# Mutating a nanobody against UPF0102 protein ID47_10260

The target is UPF0102 protein ID47_10260, from Alphaproteobacteria.

Target sequence: MKWTSYTKGLAAEYLASLFLLFKGYIPQARRYKTPWGEIDLIVKRGKTLVFVEVKKRKYLNCGLEAITAKQRKRIEKAGQVYLGSVNIDFNTVRFDVVIATPKRFYHLKDAWRTV

Starting nanobody sequence: QVQLQESGGGLVQAGGSLRLSCAASERTFSTYNMGWFRQGPGKEREFAAAILADGDSTYYADSVKGRFTISRDNDKNTVYLQMNSLKPDDTAVYYCAANKVTDDDSWDPGNGFDYWGQGTQVTVSS

Here is the predicted structure of the unmutated complex.
């Protein structure tokens, strides 16, 4: 895997955060854990707060699979805990996916919405 | 269109300090995120540090955290890497890199930075 050689021992979540950083998304937390779930990355760009799931897949089309309703609920609950624990200036919350393949990372904005 | 030139490399004893500079040719330098990468003998290029266009957000590889400090001077179109408590394992060619803030939806981490300098050699002797 080409990016593992480039980054020697770095997790896909770290590389995803670097990708998003160079797009202007400022890391807020990584591997944010709660009793109800875990969020891989929390980043912010302007007043948009983004909860990010990092998916490792062999091919992009394998990574386009929908996040399950159960997974979405867990991420949303952990996000609510995070928002209750911080005092930050934001007006929009978004849920994104980064798909990490051996060749490239792909950023899928607004991958699901709260029902 | 950004040209990057590193300087400040050299030979230093273990435990010593060195400051690298990277001069950019771009008038809108303040809109770029900047980073330092390094490639040691027989190793692949690895991330060392980054500083965002906002000038305050910095990130470091675990191997350099607490010892290296990245900073930028937008008036001089220059980014710096202050390297303290140097170890022989820090011996590498150090590369400056730049990405303009963009909304591109994919990235190749192996070849993914838009602009690279030619590199400056840092050698840490025991």
């Amino acid at each position: 895997m080409k990016w593992t050689s480039y980054t020697k021992g770095l997790a896909a979540e770290y590389l995803a955060s670097l990708f998003l950083l160079f797009k202007g998304y400022i890391p807020q937390a990584r591997r944010y854990k709660t009793p109800w779930g875990e969020i891989d990355l929390i980043v912010k760009r302007g007043k948009t707060l983004v909860f990010v799931e990092v998916k490792k897949r062999k091919y992009l089309n394998c990574g386009l699979e929908a996040i399950t309703a159960k997974q979405r609920k867990r991420i949303e609950k952990a996000g609510q805990v995070y928002l209750g624990s911080v005092n930050i200036d934001f007006n929009t919350v978004r849920f994104d996916v980064v798909i990490a393949t051996p060749k490239r990372f792909y950023h899928l904005k607004d991958a699901w919405r709260t029902v | 269109q950004v040209q990057l030139q590193e300087s400040g490399g050299g030979l230093v004893q273990a435990g010593g300090s060195l400051r690298l500079s990277c001069a950019a040719s771009e008038r809108t330098f303040s809109t770029y995120n900047m980073g330092w990468f390094r490639q040691g003998p027989g190793k692949e290029r690895e991330f060392a540090a980054a500083i965002l266009a906002d000038g305050d957000s910095t990130y470091y590889a675990d191997s350099v955290k607490g010892r290296f400090t990245i900073s930028r001077d937008n008036d001089k179109n220059t980014v710096y890497l202050q390297m303290n408590s140097l170890k022989p394992d820090d011996t590498a060619v150090y590369y400056c890199a730049a990405n303009k803030v963009t909304d591109d939806d994919s990235w190749d981490p192996g070849n993914g930075f838009d602009y690279w300098g030619q590199g400056t050699q840092v050698t840490v002797s025991s």

All structures and outcomes here are computed rather than measured, and real binding may differ.

1. If we introduce D104->V + G110->E into the binder's CDR3 loop, the prediction is tighter binding. Binder position 104 hydrogen-bonds to target K23 through its backbone, so valine keeps the bond. G110 had no stable contact, whereas E110 grazes target K2, W3 and T4, and binder D103 gains a salt bridge to target K23. Either mutation could be responsible. This design becomes the parent, the one on which further mutations are made.

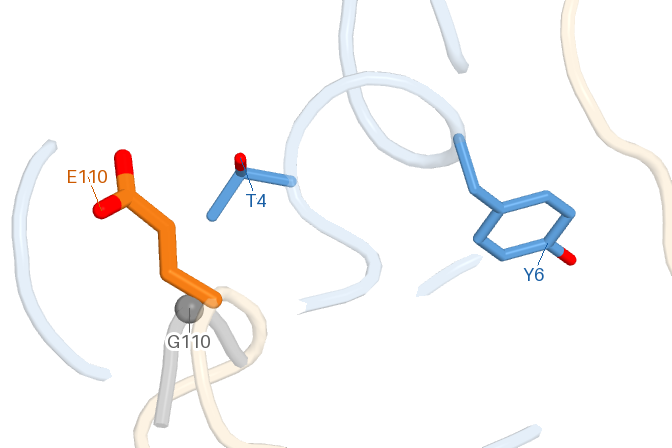
G110->E near target T4 and Y6, with the old side chain in gray, the new one in orange and target residues in blue. Only one of the repeated predictions is pictured each time, with dashes for its possible hydrogen bonds; the text counts only contacts that most of the models share.

2. D105->L + P109->Q seems to diminish predicted affinity greatly, and the parent stays. In the parent, binder D105 pairs backbone to backbone with target H107, and binder P109 rests against target L15 and F105. The mutant cannot be placed reliably, so we can only infer that losing the charge, the rigid nonpolar ring, or both unsettles CDR3.

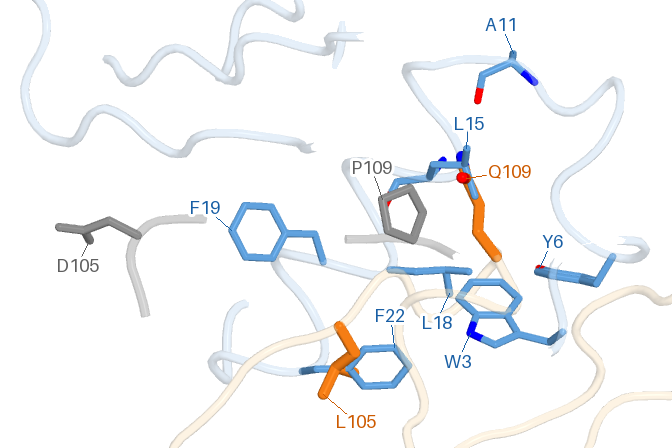
D105->L + P109->Q overlaid on the parent's pose, near target W3, L15, F19 and F22.

3. In the model, L52->I + Y59->H + S106->E appears to be neutral, and the parent is kept. In the binder's CDR2, I52 still meets target L21 and I26 but loses G24, while H59 lies against target L21 and P27 as tyrosine did. Binder E106 stays on target Y106 but loses the hydrogen bond to target R104. Similar shapes seem tolerated in CDR2, although opposing effects could be cancelling.

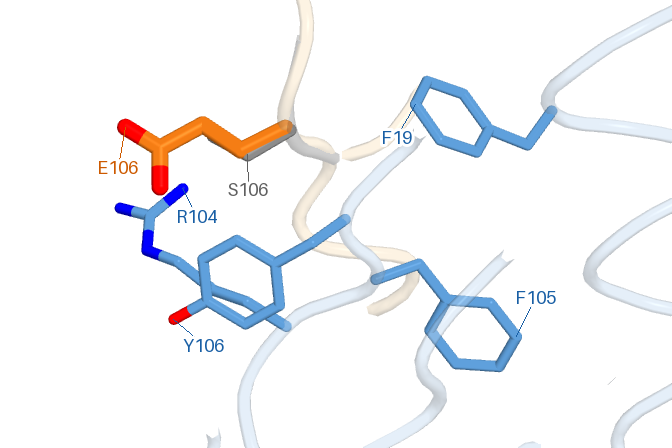
S106->E beside target R104, F105 and Y106.

4. The complex with the binder bearing W107->D + F113->W is predicted to be far looser than with the parent, and both mutations are dropped. Binder W107 covered target L15, F19 and F105 and bonded to the backbone of that F105, while binder F113 touched target W3 and F22. No dependable binding mode emerges. A small charged group would suit tryptophan's hydrophobic patch poorly, though the mutation at 113 may contribute.

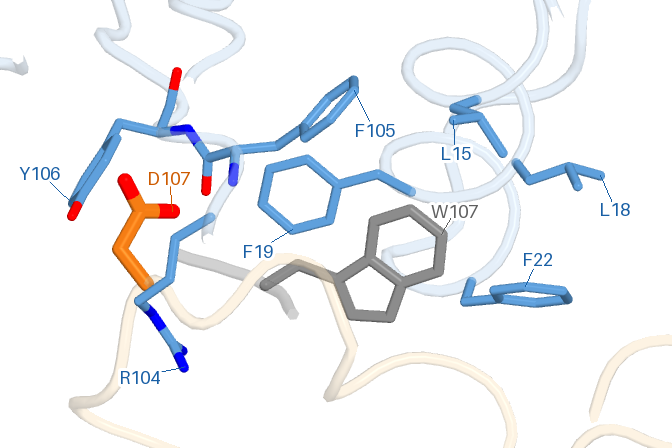
W107->D overlaid on the parent's pose, near target L15, F19 and F105.

5. The D105->R + S106->D + F113->L mutant is expected to bind much less avidly than the parent and is discarded. Binder D105 and S106 held the target's R104 to H107 stretch, and binder F113 met target W3 and F22. Rearranging charges along this strand may disrupt the pairing, but the mutant's placement is too uncertain to tell.

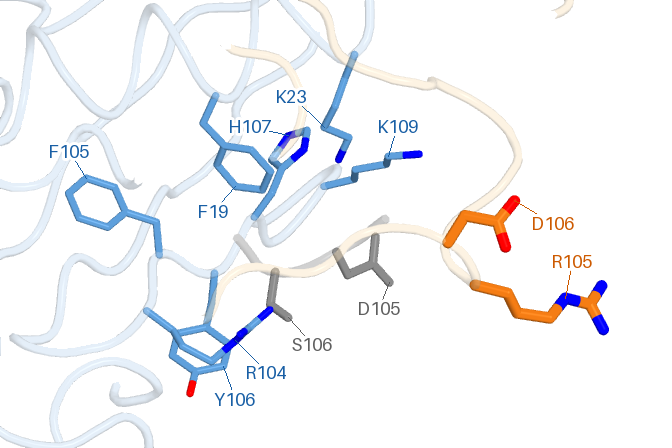
D105->R + S106->D overlaid on the parent's pose, near target K23, R104, Y106 and H107.

6. If we introduce N99->P + S106->T, the model gives tighter binding. Binder N99 only brushed target F22, whereas proline sets its nonpolar ring against it, a plausible source of the gain. Binder T106 keeps a hydroxyl, the hydrogen bond to target R104 and the contact with target Y106. Elsewhere, binder A50 reaches target L21, and binder D105 gains a salt bridge to target K109 as binder D103 loses its bridges to target K23 and K109. Both mutations enter the new parent.

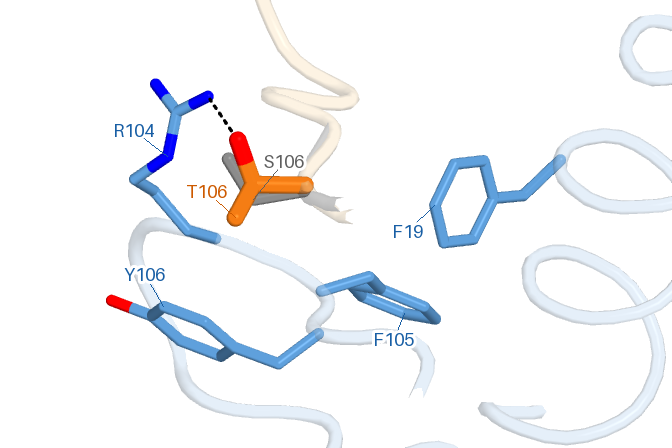
S106->T beside target R104, F105 and Y106.

7. Y59->M + D105->N seems to cut computed affinity sharply, so the parent stands. Binder Y59 lay across target L21, I26 and P27, and binder D105 formed salt bridges with target K23 and K109. Asparagine has aspartate's shape without its charge, which suggests that the charge matters. However, the aromatic ring at 59 is lost too, and there is no trustworthy pose to inspect.

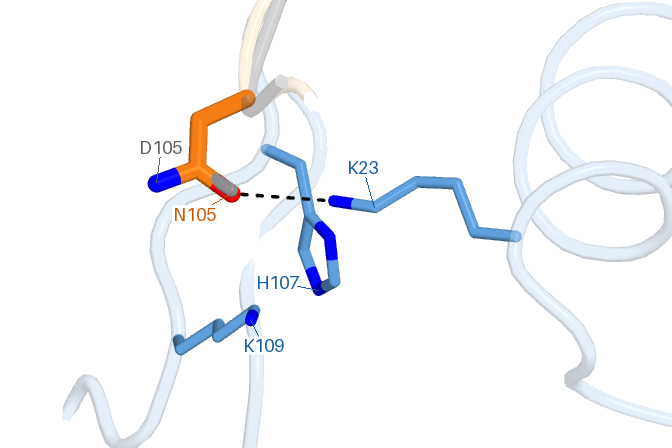
D105->N near target K23, H107 and K109.

8. In the prediction, L52->Q + P109->N appears to compromise binding severely, and neither is kept. Binder Q52 stays on target I26 and trades contact with target G24 for a hydrogen bond to the backbone of target L21. Binder N109 replaces proline's bond to target W3 with bonds to the target backbone at T4, T101, P102 and K103. Meanwhile binder W107 leaves target L15 and F105 and meets L18. The added hydrogen bonds, which compete with water, probably cannot repay the disturbed hydrophobic packing.

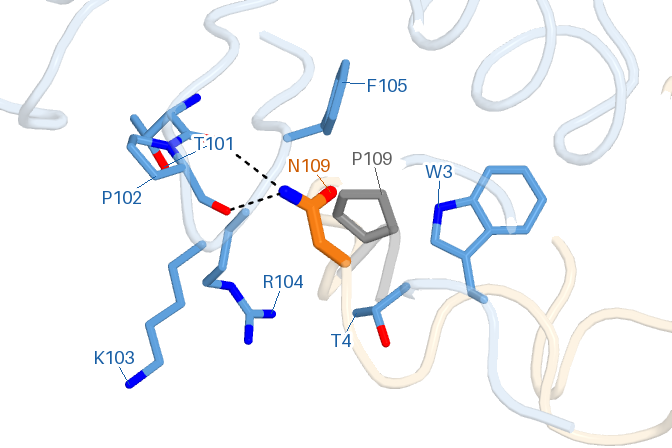
P109->N among target W3, T4, T101, P102, K103 and F105.

9. With Y59->W + P109->F, the modelled complex is likely looser than with the parent, which is retained. Binder W59 keeps target L21 and P27 but loses I26. Binder F109 contacts target W3, L15 and F105 without proline's backbone bond to W3. Binder W107 also loses target L15, and binder T106 its bond to target R104, so the larger ring at 109 may crowd its neighbours.

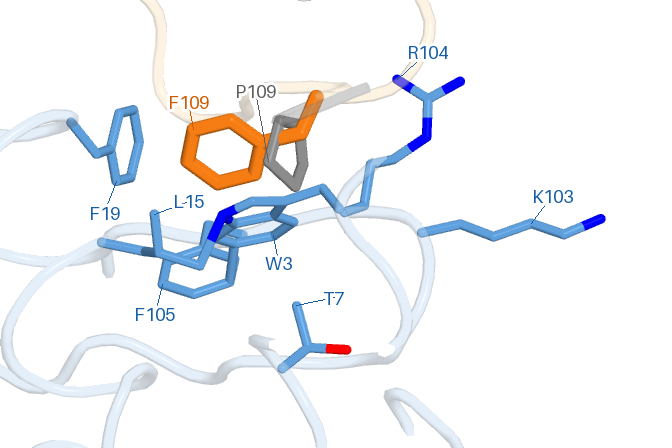
P109->F near target W3, L15 and F105.

10. The N33->K + T58->I mutant is predicted to bind far less avidly than the parent and is set aside. Binder N33, in CDR1, hydrogen-bonded to the backbone of target F22, while binder T58, in CDR2, hardly reached target I26. A long, charged lysine may be unable to replace the short amide, but the model finds no convincing complex to confirm this.

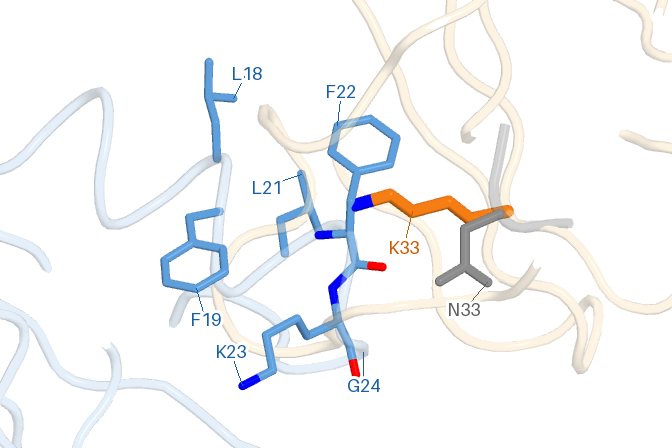
N33->K overlaid on the parent's pose, near target L21, F22 and K23.

11. If we introduce A50->I + V104->I, the computed result is much looser binding, and the parent stays. Binder I50 touches target L21 and F22 just as alanine did, and binder I104 keeps the backbone bond to target K23. Binder S57 loses target I26, while binder D103 gains a salt bridge to target R45. Crowding at 50 is conceivable, but these contacts do not explain so large a drop.

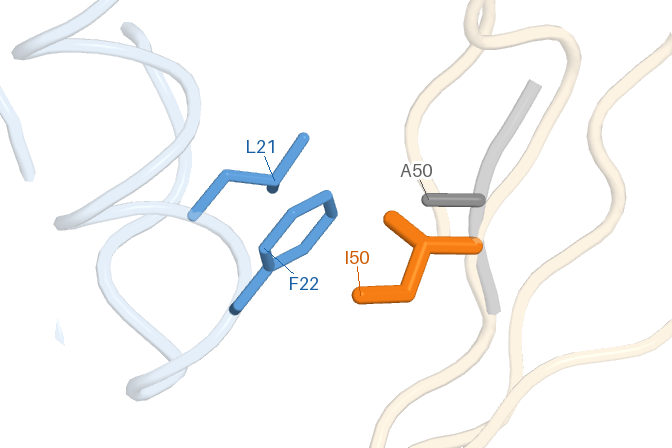
A50->I beside target L21 and F22.

12. T106->D + W107->L seems to diminish modelled affinity and is not carried forward. The binder shifts: its D106 leaves target R104 and Y106 and only skims H107, while its L107 meets target L108 instead of L15, F19 and F105. The backbone pairing with target F105 and H107 disappears, as do the bonds from binder V104 and D105 to target K23. As in design 4, tryptophan probably anchors the loop, though neither design changes it alone.

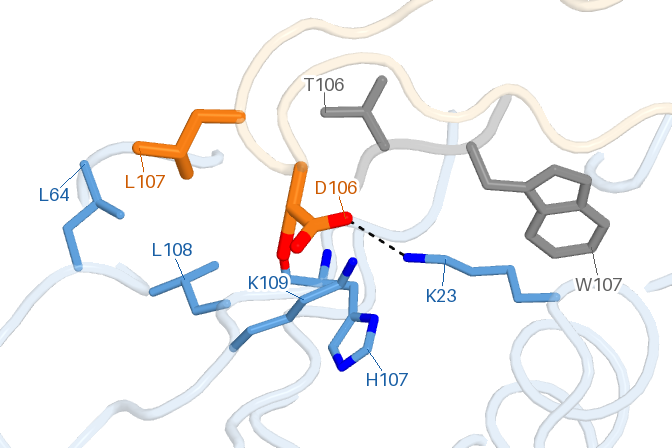
T106->D + W107->L with the parent overlaid on the new pose, near target K23, H107 and L108.

13. According to the model, T106->S + E110->W + F113->R appears to boost binding, and this design becomes the parent. Binder S106 keeps threonine's contacts. Binder W110 gives up glutamate's backbone bond to target W3 but stays on target T4, reaches L15 and K103, and hydrogen-bonds to the backbone of target P102. Binder R113 makes no lasting contact, yet phenylalanine's former partners gain others: target W3 meets binder P99, and target F22 meets binder N33 and V101. The broad tryptophan ring and this repacking may both help.

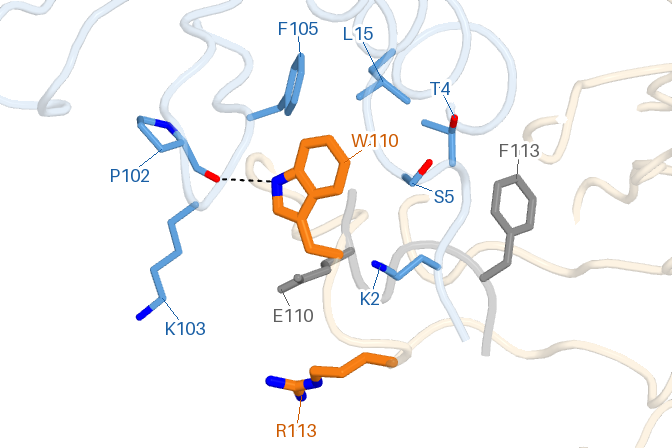
E110->W + F113->R with target T4, L15, P102 and K103.

14. The complex bearing P99->F + D114->S is expected to be far looser than the parent's, so neither is adopted. Binder P99 sat against target W3 and F22, and binder D114 both touched and hydrogen-bonded to target W3. The mutant has no reliable pose. Phenylalanine may be too bulky here, or serine too short to keep the bond.

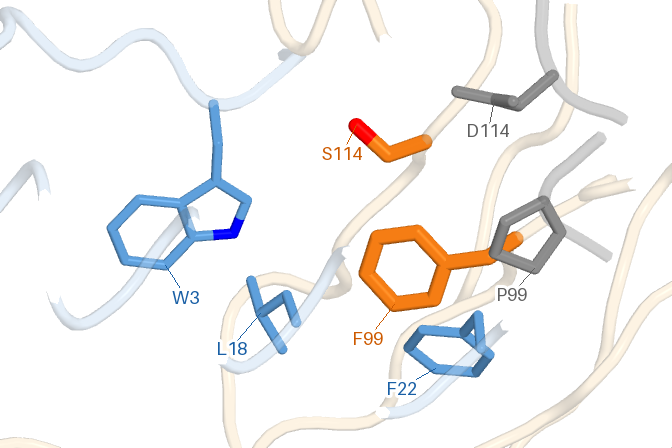
P99->F + D114->S near target W3, L18 and F22.

15. The Y59->R + D105->Y mutant should, by prediction, bind much less avidly than the parent, which is kept. Arginine brings charge to where binder Y59 covered nonpolar target L21, I26 and P27, and tyrosine cannot form binder D105's salt bridge with target K23. Either mismatch could explain why the model cannot settle on a complex.

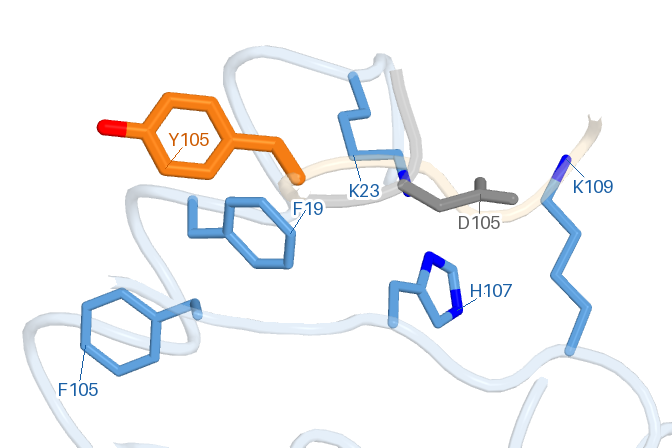
D105->Y near target K23, H107 and K109.

Design 13 is the best overall, and is predicted to bind far better than the starting nanobody, with a confidently modelled interface. It carries N99->P + D104->V + G110->W + F113->R, with position 106 back at serine.

Final sequence: QVQLQESGGGLVQAGGSLRLSCAASERTFSTYNMGWFRQGPGKEREFAAAILADGDSTYYADSVKGRFTISRDNDKNTVYLQMNSLKPDDTAVYYCAAPKVTDVDSWDPWNGRDYWGQGTQVTVSS

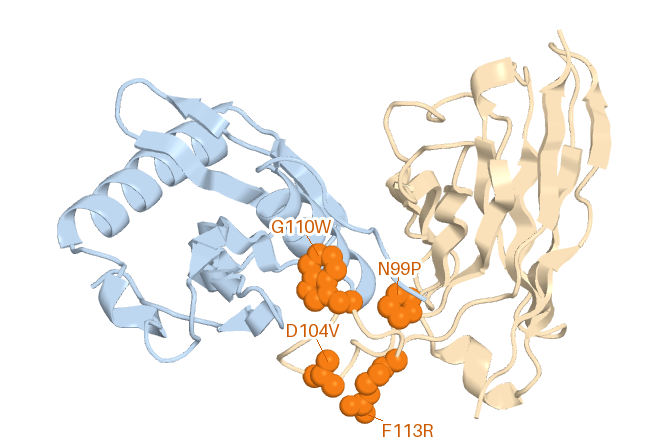
The final complex, with the target in pale blue, the binder in pale orange and side chains that differ from the start as orange spheres.

The predictions favor a binder whose CDR3 pairs with the target's F105 to H107 strand and covers the neighbouring hydrophobic helix face. Because mutations always came in groups, each preference is an inference. Along the strand, the binder does best with aspartate at 105 near target K23, a small hydroxyl side chain at 106 for target R104, and tryptophan at 107 over target L15, F19 and F105. Compact prolines suit binder positions 99 and 109 beside target W3, and tryptophan at 110 extends the coverage, while 113 need not be aromatic. Outside CDR3, the favored binder keeps N33 and a small A50 against target F22, an aliphatic residue at 52 on target I26, and a modest ring at 59 over target L21 and P27.

The predictions argue against replacing binder D105 or W107, adding bulk at binder positions 50, 99 or 109, and trading hydrophobic packing for extra hydrogen bonds.